# Nanobody substitutions against a helix-turn-helix regulator

The target is a helix-turn-helix transcriptional regulator from Eubacteriales.

Target sequence: MGKELQKRKERRGNTLHVDVNRLKGKTVERGMTGEEMAKELGISQSTYYRKLGSGGVTFTLAQTFKIADILNLSESERIAIFFAD

Starting nanobody, numbered sequentially along the chain: QVQLQESGGGLVQPGGSLRLSCAASGRTSRISVMGWFRQAPGKGREFVASIRWVGGITDYTDSVKGRFTISRDNAKNTMYLQMNNLKPEDTATYYCARRERFYGYRDPENYDHWGQGTQVTVSS

Structure prediction before any mutation:
């Protein structure tokens, strides 16, 4: 009982919360492909899709700044994608 | 190969308007940005405005927002910068440039192709 509550608290307090579906949606909205996103980030296509498949939590902070620049994200969009609840 | 040619510069009074053109040749990729930069004497090139090939998304440096409008005519392969309400501090050589990446489009050091420049002088 207490361990499950502690696991939930730890996930919320220490995990980068990325809304991967919103990230994918914005990518399509901007007319970009995942291959083009990977190229812009300087990583392989397989690495990019693996990061998406892992819930986006393996993106580095530097990569989130690059993604915001690449996708021309507003401050509110950046928060919604990378600091999701 | 990409070739860029600016035109439309000149001498105007404060409050006046100019329209710069950048005629482009060569192949355009989906992930390309066309930009305007300017360089005043003794200063580095600074970002003015940009427009993306895919999606047509524009961006402007703060000092020109509301006065300058970047646009593109795909049929003529030409980019424009409409400059209204010109001020003496807008005096500079204006360059068009192209980058084959979206990341880092505000930094002139990241651009691959440059025009020769056109002079804009705002003087009373």
């Amino acid at each position: 009982m207490g361990k499950e509550l502690q696991k939930r608290k730890e996930r919320r307090g220490n995990t980068l919360h990325v809304d991967v579906n919103r990230l994918k949606g914005k990518t399509v909205e901007r007319g970009m492909t995942g291959e083009e996103m990977a190229k812009e980030l300087g990583i392989s296509q397989s690495t990019y899709y693996r990061k998406l498949g892992s819930g986006g939590v393996t993106f580095t902070l530097a990569q989130t700044f690059k993604i915001a620049d690449i996708l021309n994200l507003s401050e509110s969009e950046r928060i919604a994608i990378f600091f999701a609840d | 190969q990409v070739q860029l040619q600016e035109s439309g510069g000149g001498l105007v009074q404060p409050g006046g308007s100019l329209r710069l053109s950048c005629a482009a040749s060569g192949r355009t990729s989906r992930i390309s940005v066309m930009g305007w930069f300017r360089q005043a004497p003794g200063k580095g090139r600074e970002f003015v405005a940009s427009i993306r090939w895919v999606g047509g998304i524009t961006d402007y440096t703060d000092s020109v927002k509301g006065r300058f409008t970047i646009s593109r005519d795909n049929a003529k392969n030409t980019m424009y910068l409409q400059m209204n309400n010109l001020k003496p501090e807008d005096t500079a050589t204006y360059y068009c440039a192209r980058r084959e990446r979206f990341y880092g489009y505000r930094d002139p050091e990241n651009y691959d192709h440059w025009g020769q420049g056109t002079q804009v002088t705002v003087s009373s």

All structures and effects on binding described here are inferred by computation, not measured.

## Contacts across the three CDRs

What happens when p.Ile31Arg/p.Arg52Ser alters the binder's CDR1 and CDR2 together?

The pair is expected to reduce affinity greatly. In the starting design, Ile31 rests against target Met32, Glu36 and Glu40, while Arg52 hydrogen-bonds to the backbone of target Asp69 and Ile70. The variant has no reliable binding pose, and either substitution could be responsible.

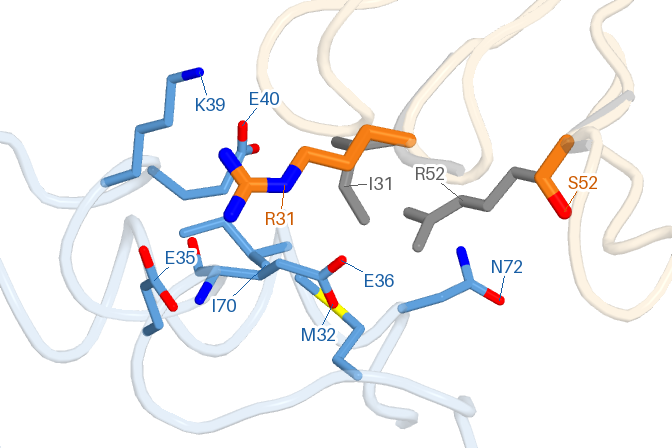
Close-up of p.Ile31Arg/p.Arg52Ser on the earlier pose, with old side chains gray, new ones orange and target residues, including Met32, Glu40 and Ile70, blue. Here and below, any dashes link polar atoms that lie close in one sampled model; a bond that most other predictions lack is treated as absent in the text.

How does p.Arg52Gln/p.Arg101Lys fare?

A large drop in affinity is expected. Arg52's backbone bonds are again at stake, along with the salt bridge, backbone hydrogen bond and packing that Arg101 in CDR3 makes with target Glu40. Lysine keeps the charge and glutamine can donate hydrogen bonds, but neither reproduces arginine's broad guanidinium group, which may explain why no dependable complex emerges.

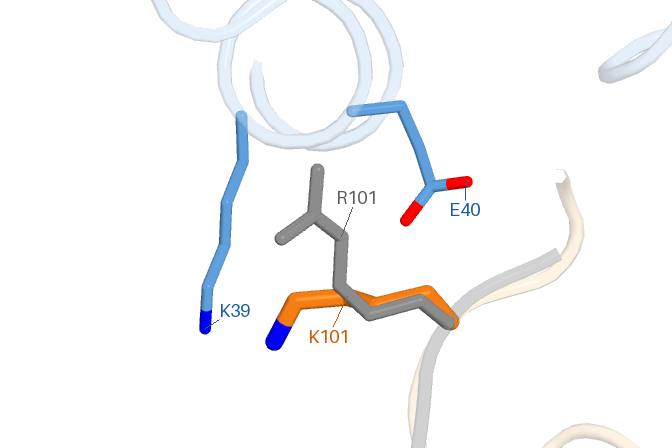
The p.Arg101Lys substitution, laid onto the earlier pose beside target Lys39 and Glu40.

What does p.Val54Tyr/p.Tyr105Lys do?

It is expected to reduce affinity, leaving the starting design as the running best. Val54 in CDR2 lies against Gly31 in a target loop, and Tyr105 in CDR3 grazes target Asp69 and Asn72. Added bulk at 54 or the missing ring at 105 could matter, but the new pose is too uncertain to tell.

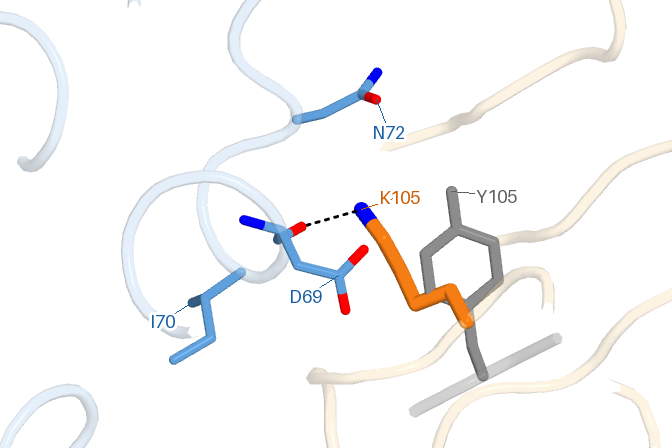
The p.Tyr105Lys substitution with target Asp69, Ile70 and Asn72.

## CDR3 and the flank of CDR2

What comes of p.Phe102Leu in CDR3?

This substitution is expected to enhance affinity, and the variant becomes the running best. Phenylalanine contacts target Met32 and hydrogen-bonds through its backbone to Glu40. Leucine keeps both interactions and also nestles against target Glu40 and Ile70, although binder Tyr103 loses its packing with target Asp69. A smaller, branched hydrophobic side chain seems to fit this patch better than a flat ring.

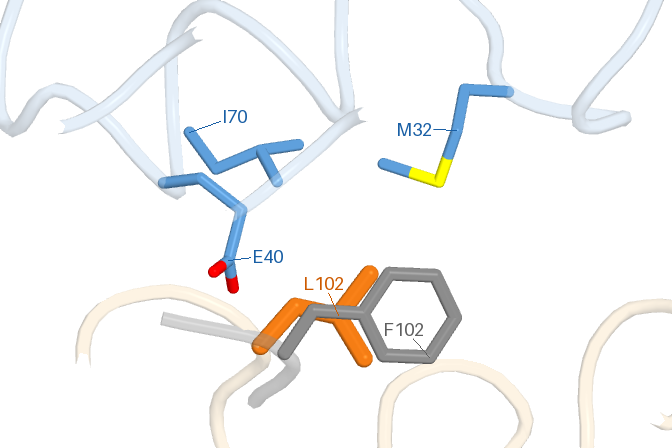
The p.Phe102Leu substitution among target Met32, Glu40 and Ile70.

Does p.Arg106Tyr, further along CDR3, make a difference?

Yes, it is expected to reduce affinity sharply. Arg106 has no consistent contact with the target in the running best, yet the tyrosine variant cannot be placed with confidence. The contacts at this stage do not explain the result.

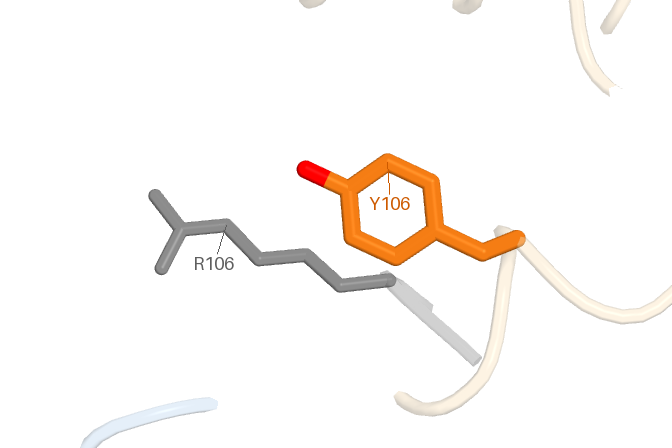
The p.Arg106Tyr substitution, with no target residue near enough to draw.

How does p.Thr58Met/p.Asp59Asn in CDR2 compare?

Enhanced affinity is expected, and both substitutions are carried forward. Thr58 and Asp59 each brush target Asn72; afterwards only Asn59 does, and binder Tyr105 loses a hydrogen bond to that same residue. These contacts offer no clear reason for a gain. Removing a negative charge may help near an acidic surface, but neither substitution is tested alone.

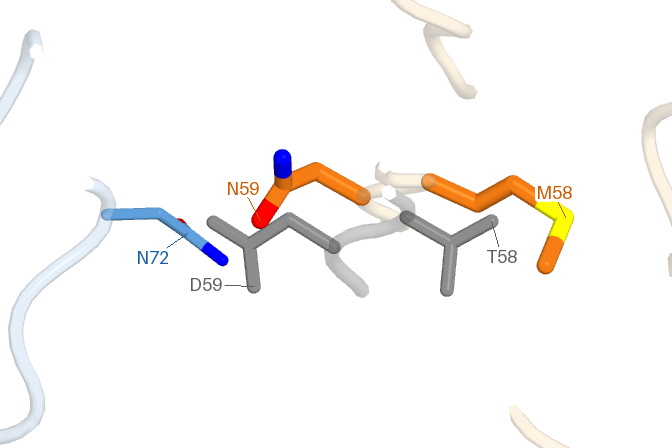
The p.Thr58Met/p.Asp59Asn pair beside target Asn72.

What follows from p.Leu102Arg?

Affinity is expected to fall steeply. Leucine's fit against target Met32, Glu40 and Ile70 gives way to an unresolved pose. Although arginine could in principle pair with Glu40, its long, charged side chain probably suits the methionine and isoleucine surface poorly.

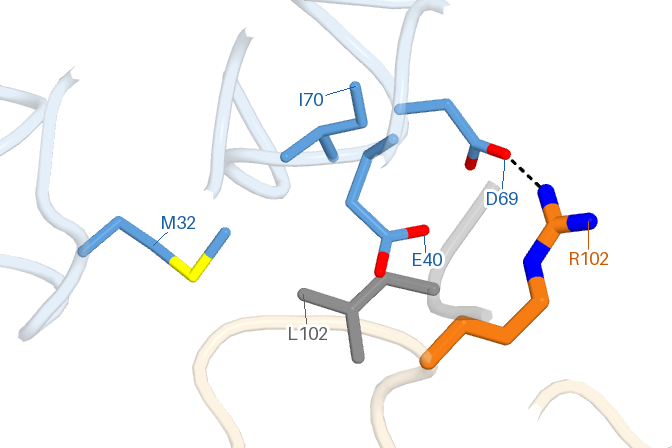
The p.Leu102Arg substitution with target Met32, Glu40, Asp69 and Ile70.

What is the effect of adding a side chain with p.Gly104Val?

It is expected to reduce affinity severely. Gly104 in CDR3 hydrogen-bonds through its backbone to target Asp69, and the valine variant finds no convincing placement. A branched side chain may crowd this close approach or resist a backbone shape that glycine adopts easily.

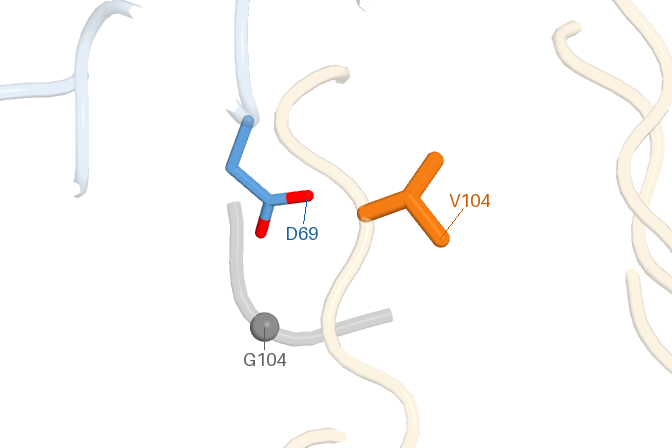
The p.Gly104Val substitution, superimposed on the earlier pose near target Asp69.

Where does p.Arg52His/p.Tyr103Glu lead?

A major loss of affinity is expected, with no trustworthy pose. Histidine is shorter than the arginine that reaches the target backbone at Asp69 and Ile70. Tyr103 lies against target Lys66 and bonds through its backbone to Glu40; glutamate removes its ring and brings negative charge toward acidic residues. Either change could be costly.

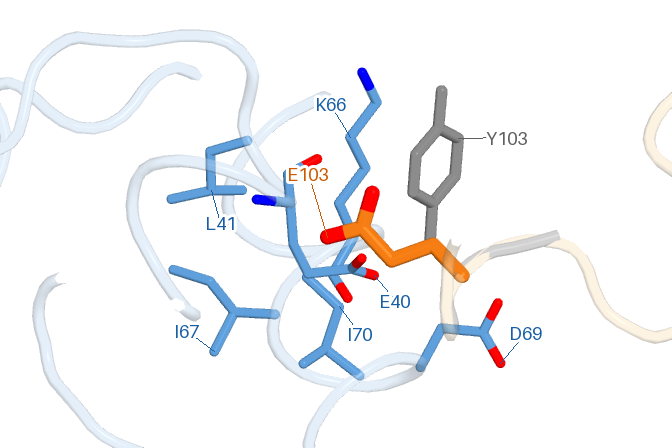
The p.Tyr103Glu substitution on the earlier pose, with target residues including Glu40, Lys66 and Asp69.

How does the binder respond to p.Gly104Ile?

Like valine, isoleucine is expected to reduce affinity greatly. The pose that holds Gly104's backbone against target Asp69 is no longer confidently recovered. Together, the two variants suggest little tolerance for branched bulk here, though smaller replacements remain untested.

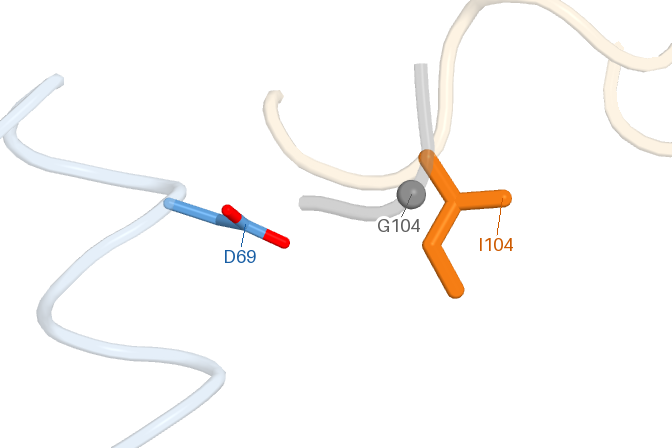
The p.Gly104Ile substitution next to target Asp69.

What about p.Tyr105Leu at the neighboring position?

Much weaker affinity is expected. Tyr105 makes only glancing contact with target Asp69 and Asn72, which hardly accounts for the leucine variant's lack of a settled pose. The ring may help shape CDR3 in a way an aliphatic side chain cannot.

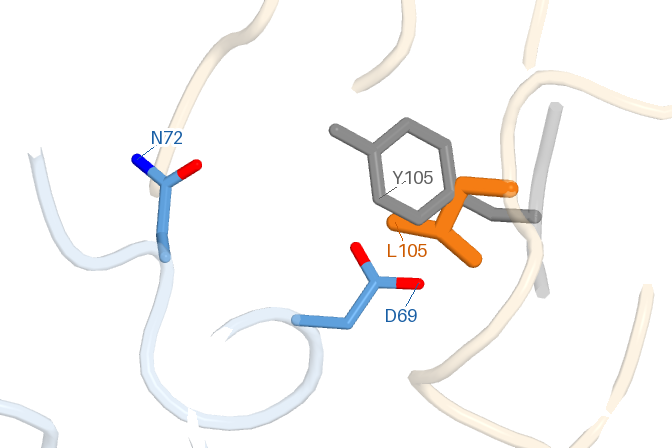
The p.Tyr105Leu substitution with target Asp69 and Asn72.

## CDR1, Arg52 and the base of CDR3

What does p.Arg30Pro change in CDR1?

It is expected to reduce affinity. Binder Arg30 forms a salt bridge with target Glu36 and a hydrogen bond to the backbone of target Gly31. Proline's side chain can supply neither and makes no lasting contact. Binder Ile31 also loses its packing with target Met32 and Glu36, as does binder Val54 with target Gly31, suggesting that this whole edge loosens.

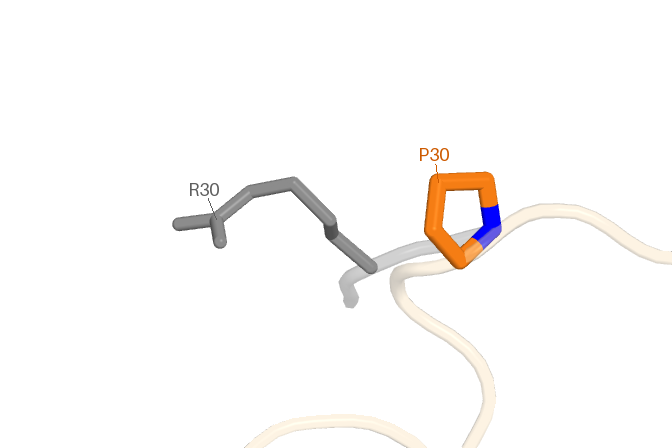
The p.Arg30Pro substitution, with the old binder laid onto the new pose and no target residue within drawing distance.

What does p.Arg52Ser do on its own?

This single substitution is expected to reduce affinity drastically, and it leaves the pose uncertain. Serine is probably too short to reach the backbone of target Asp69 and Ile70. The result isolates the importance of Arg52 and agrees with all three paired variants that replace it.

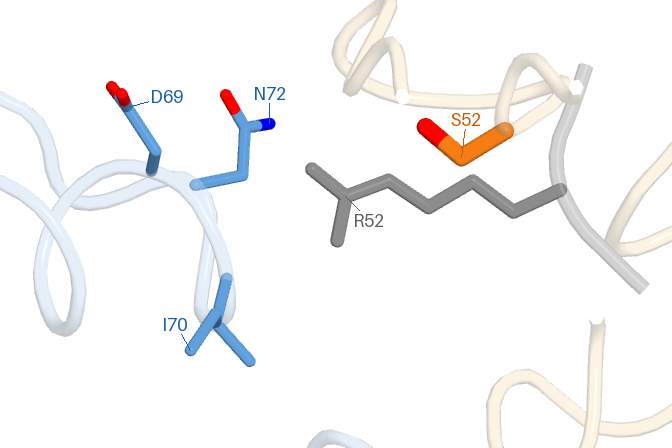
The p.Arg52Ser substitution facing target Asp69, Ile70 and Asn72.

What results from shortening two side chains with p.Ile31Ala/p.Arg99Gly?

The combination is expected to enhance affinity and becomes the running best. Ile31 by now sits against target Met32, Glu36 and Lys39, whereas alanine only skims Glu40. Position 99 in CDR3 has no stable target contact before or after. Packing is also lost between binder Val54, Ile57 and Arg101 and target Gly31, Arg30 and Glu40, respectively. The contacts therefore do not explain the gain, and neither substitution can be credited alone.

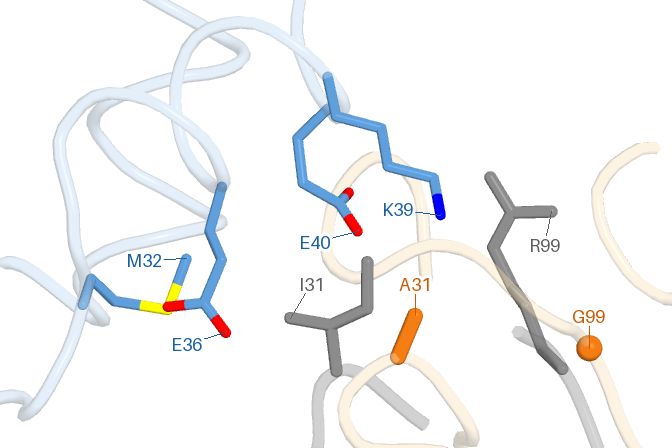
The p.Ile31Ala/p.Arg99Gly pair with target Met32, Glu36, Lys39 and Glu40.

## Around target Glu40, Asp69 and Asn72

How does p.Tyr103Asn turn out?

It is expected to reduce affinity by a wide margin. In the running best, Tyr103 spreads across target Lys66, Asp69 and Ile70, all in a helix. Small, polar asparagine probably cannot cover that surface, and no well-defined complex is predicted.

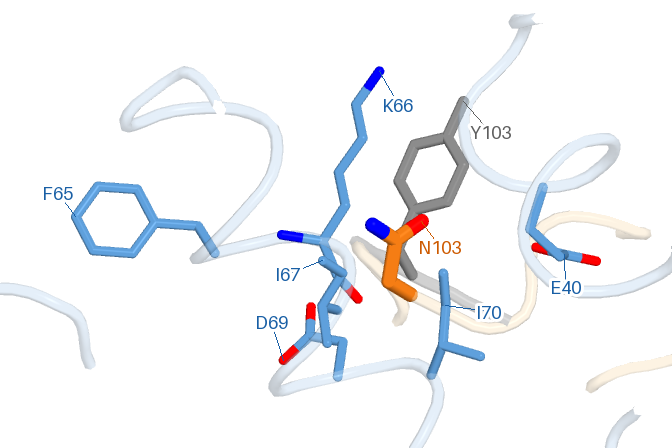
The p.Tyr103Asn substitution on the earlier pose, with target residues including Lys66, Asp69 and Ile70.

What is the consequence of p.Arg101Pro?

Expected affinity falls far below that of the running best, and the pose becomes unreliable. Arg101 now only brushes target Glu40, so lost contact seems an insufficient explanation. Proline restricts the backbone and removes its amide hydrogen, which may distort the adjoining stretch of CDR3.

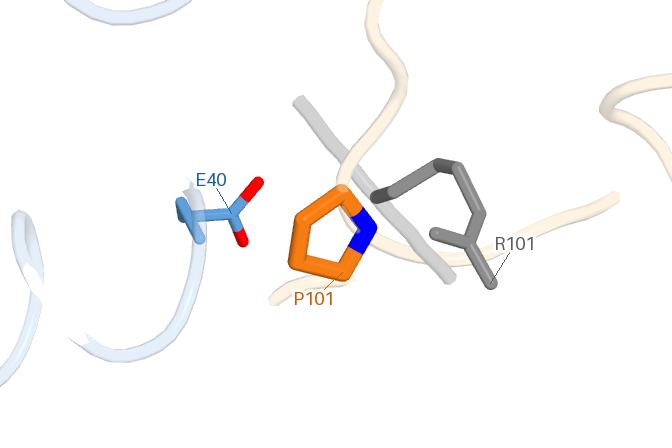
The p.Arg101Pro substitution, overlaid on the earlier pose by target Glu40.

How does p.Ile57Tyr/p.Tyr105His affect the design?

The pair is expected to reduce affinity greatly. Tyr57 keeps isoleucine's contact with target Asn72 and adds target Arg30, while binder Arg30 gains packing with target Glu36. However, His105 scarcely reaches target Asp69, against which Tyr105 now rests, and binder Tyr103 loses its packing with target Ile70. Weaker CDR3 packing may outweigh the gains, consistent with the other Tyr105 replacements, although Tyr57 could also contribute.

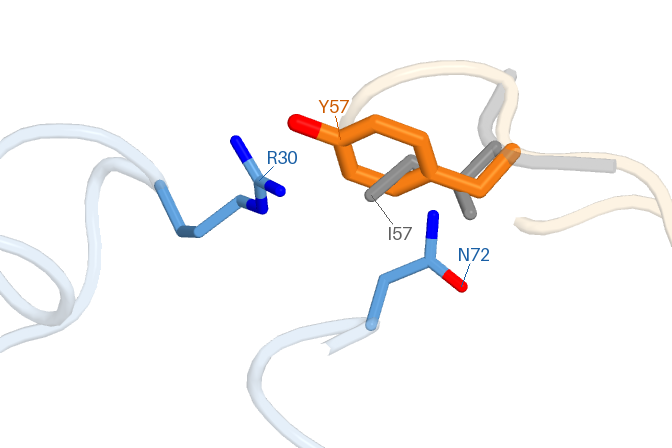
The p.Ile57Tyr substitution with target Arg30 and Asn72.

What happens with p.Tyr103Trp?

Tryptophan is expected to enhance affinity and is kept. It preserves tyrosine's packing against target Lys66, Asp69 and Ile70, and adds both packing against Glu40 and a hydrogen bond to that residue's backbone. The larger indole ring, with its NH donor, appears well suited to spanning these two helical segments.

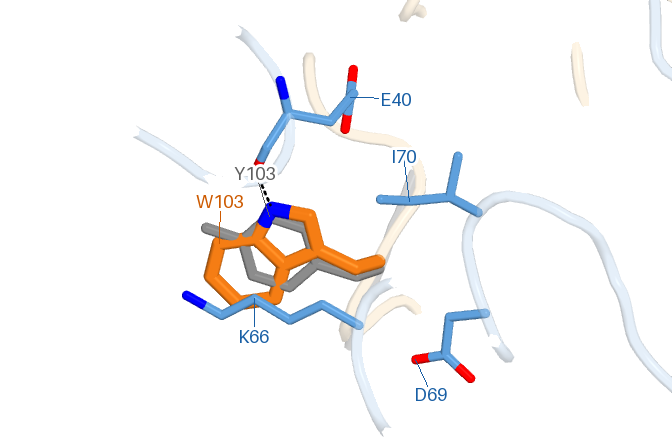
The p.Tyr103Trp substitution among target Glu40, Lys66, Asp69 and Ile70.

## The interface as a whole

The best design overall carries p.Ile31Ala/p.Thr58Met/p.Asp59Asn/p.Arg99Gly/p.Phe102Leu/p.Tyr103Trp and is expected to have far higher affinity than the starting nanobody.

Final sequence: QVQLQESGGGLVQPGGSLRLSCAASGRTSRASVMGWFRQAPGKGREFVASIRWVGGIMNYTDSVKGRFTISRDNAKNTMYLQMNNLKPEDTATYYCARGERLWGYRDPENYDHWGQGTQVTVSS

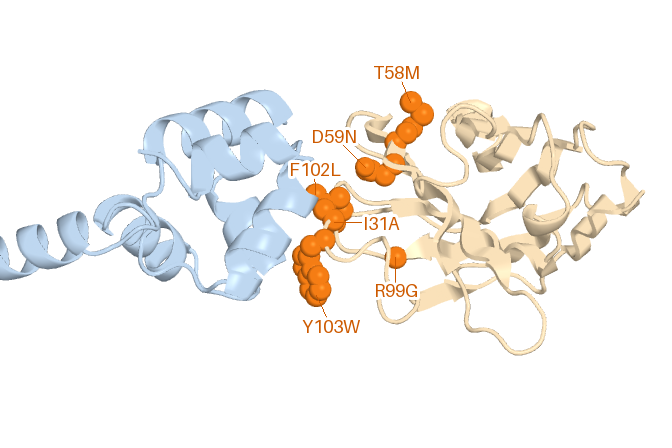
The whole final complex, with the target pale blue, the binder pale orange and side chains that differ from the start as orange spheres.

What does this target want from a binder?

The predictions favor a CDR3 with compact, hydrophobic Leu102 against target Met32 and Ile70, and a large aromatic residue at 103, preferably tryptophan, reaching from target Glu40 to Lys66, Asp69 and Ile70. They also favor keeping Gly104, Tyr105 and Arg106, which in the final model meet target Asp69 through a backbone hydrogen bond, packing and a salt bridge, respectively, although Arg106 lies near the like charge of target Arg78.

Outside CDR3, the models favor two binder arginines: Arg52 for the backbone of target Asp69 and Ile70, and Arg30 for target Gly31 and Glu36. Binder Ile57 rests against target Asn72, and Asn59 hydrogen-bonds to it. Met58 with Asn59, and Ala31 with Gly99, are supported only as pairs.

In the binder, the predictions argue against replacing Arg52, Tyr105 or Arg106, and against proline at 30 or 101, arginine at 102, a small polar residue at 103 or branched bulk at 104.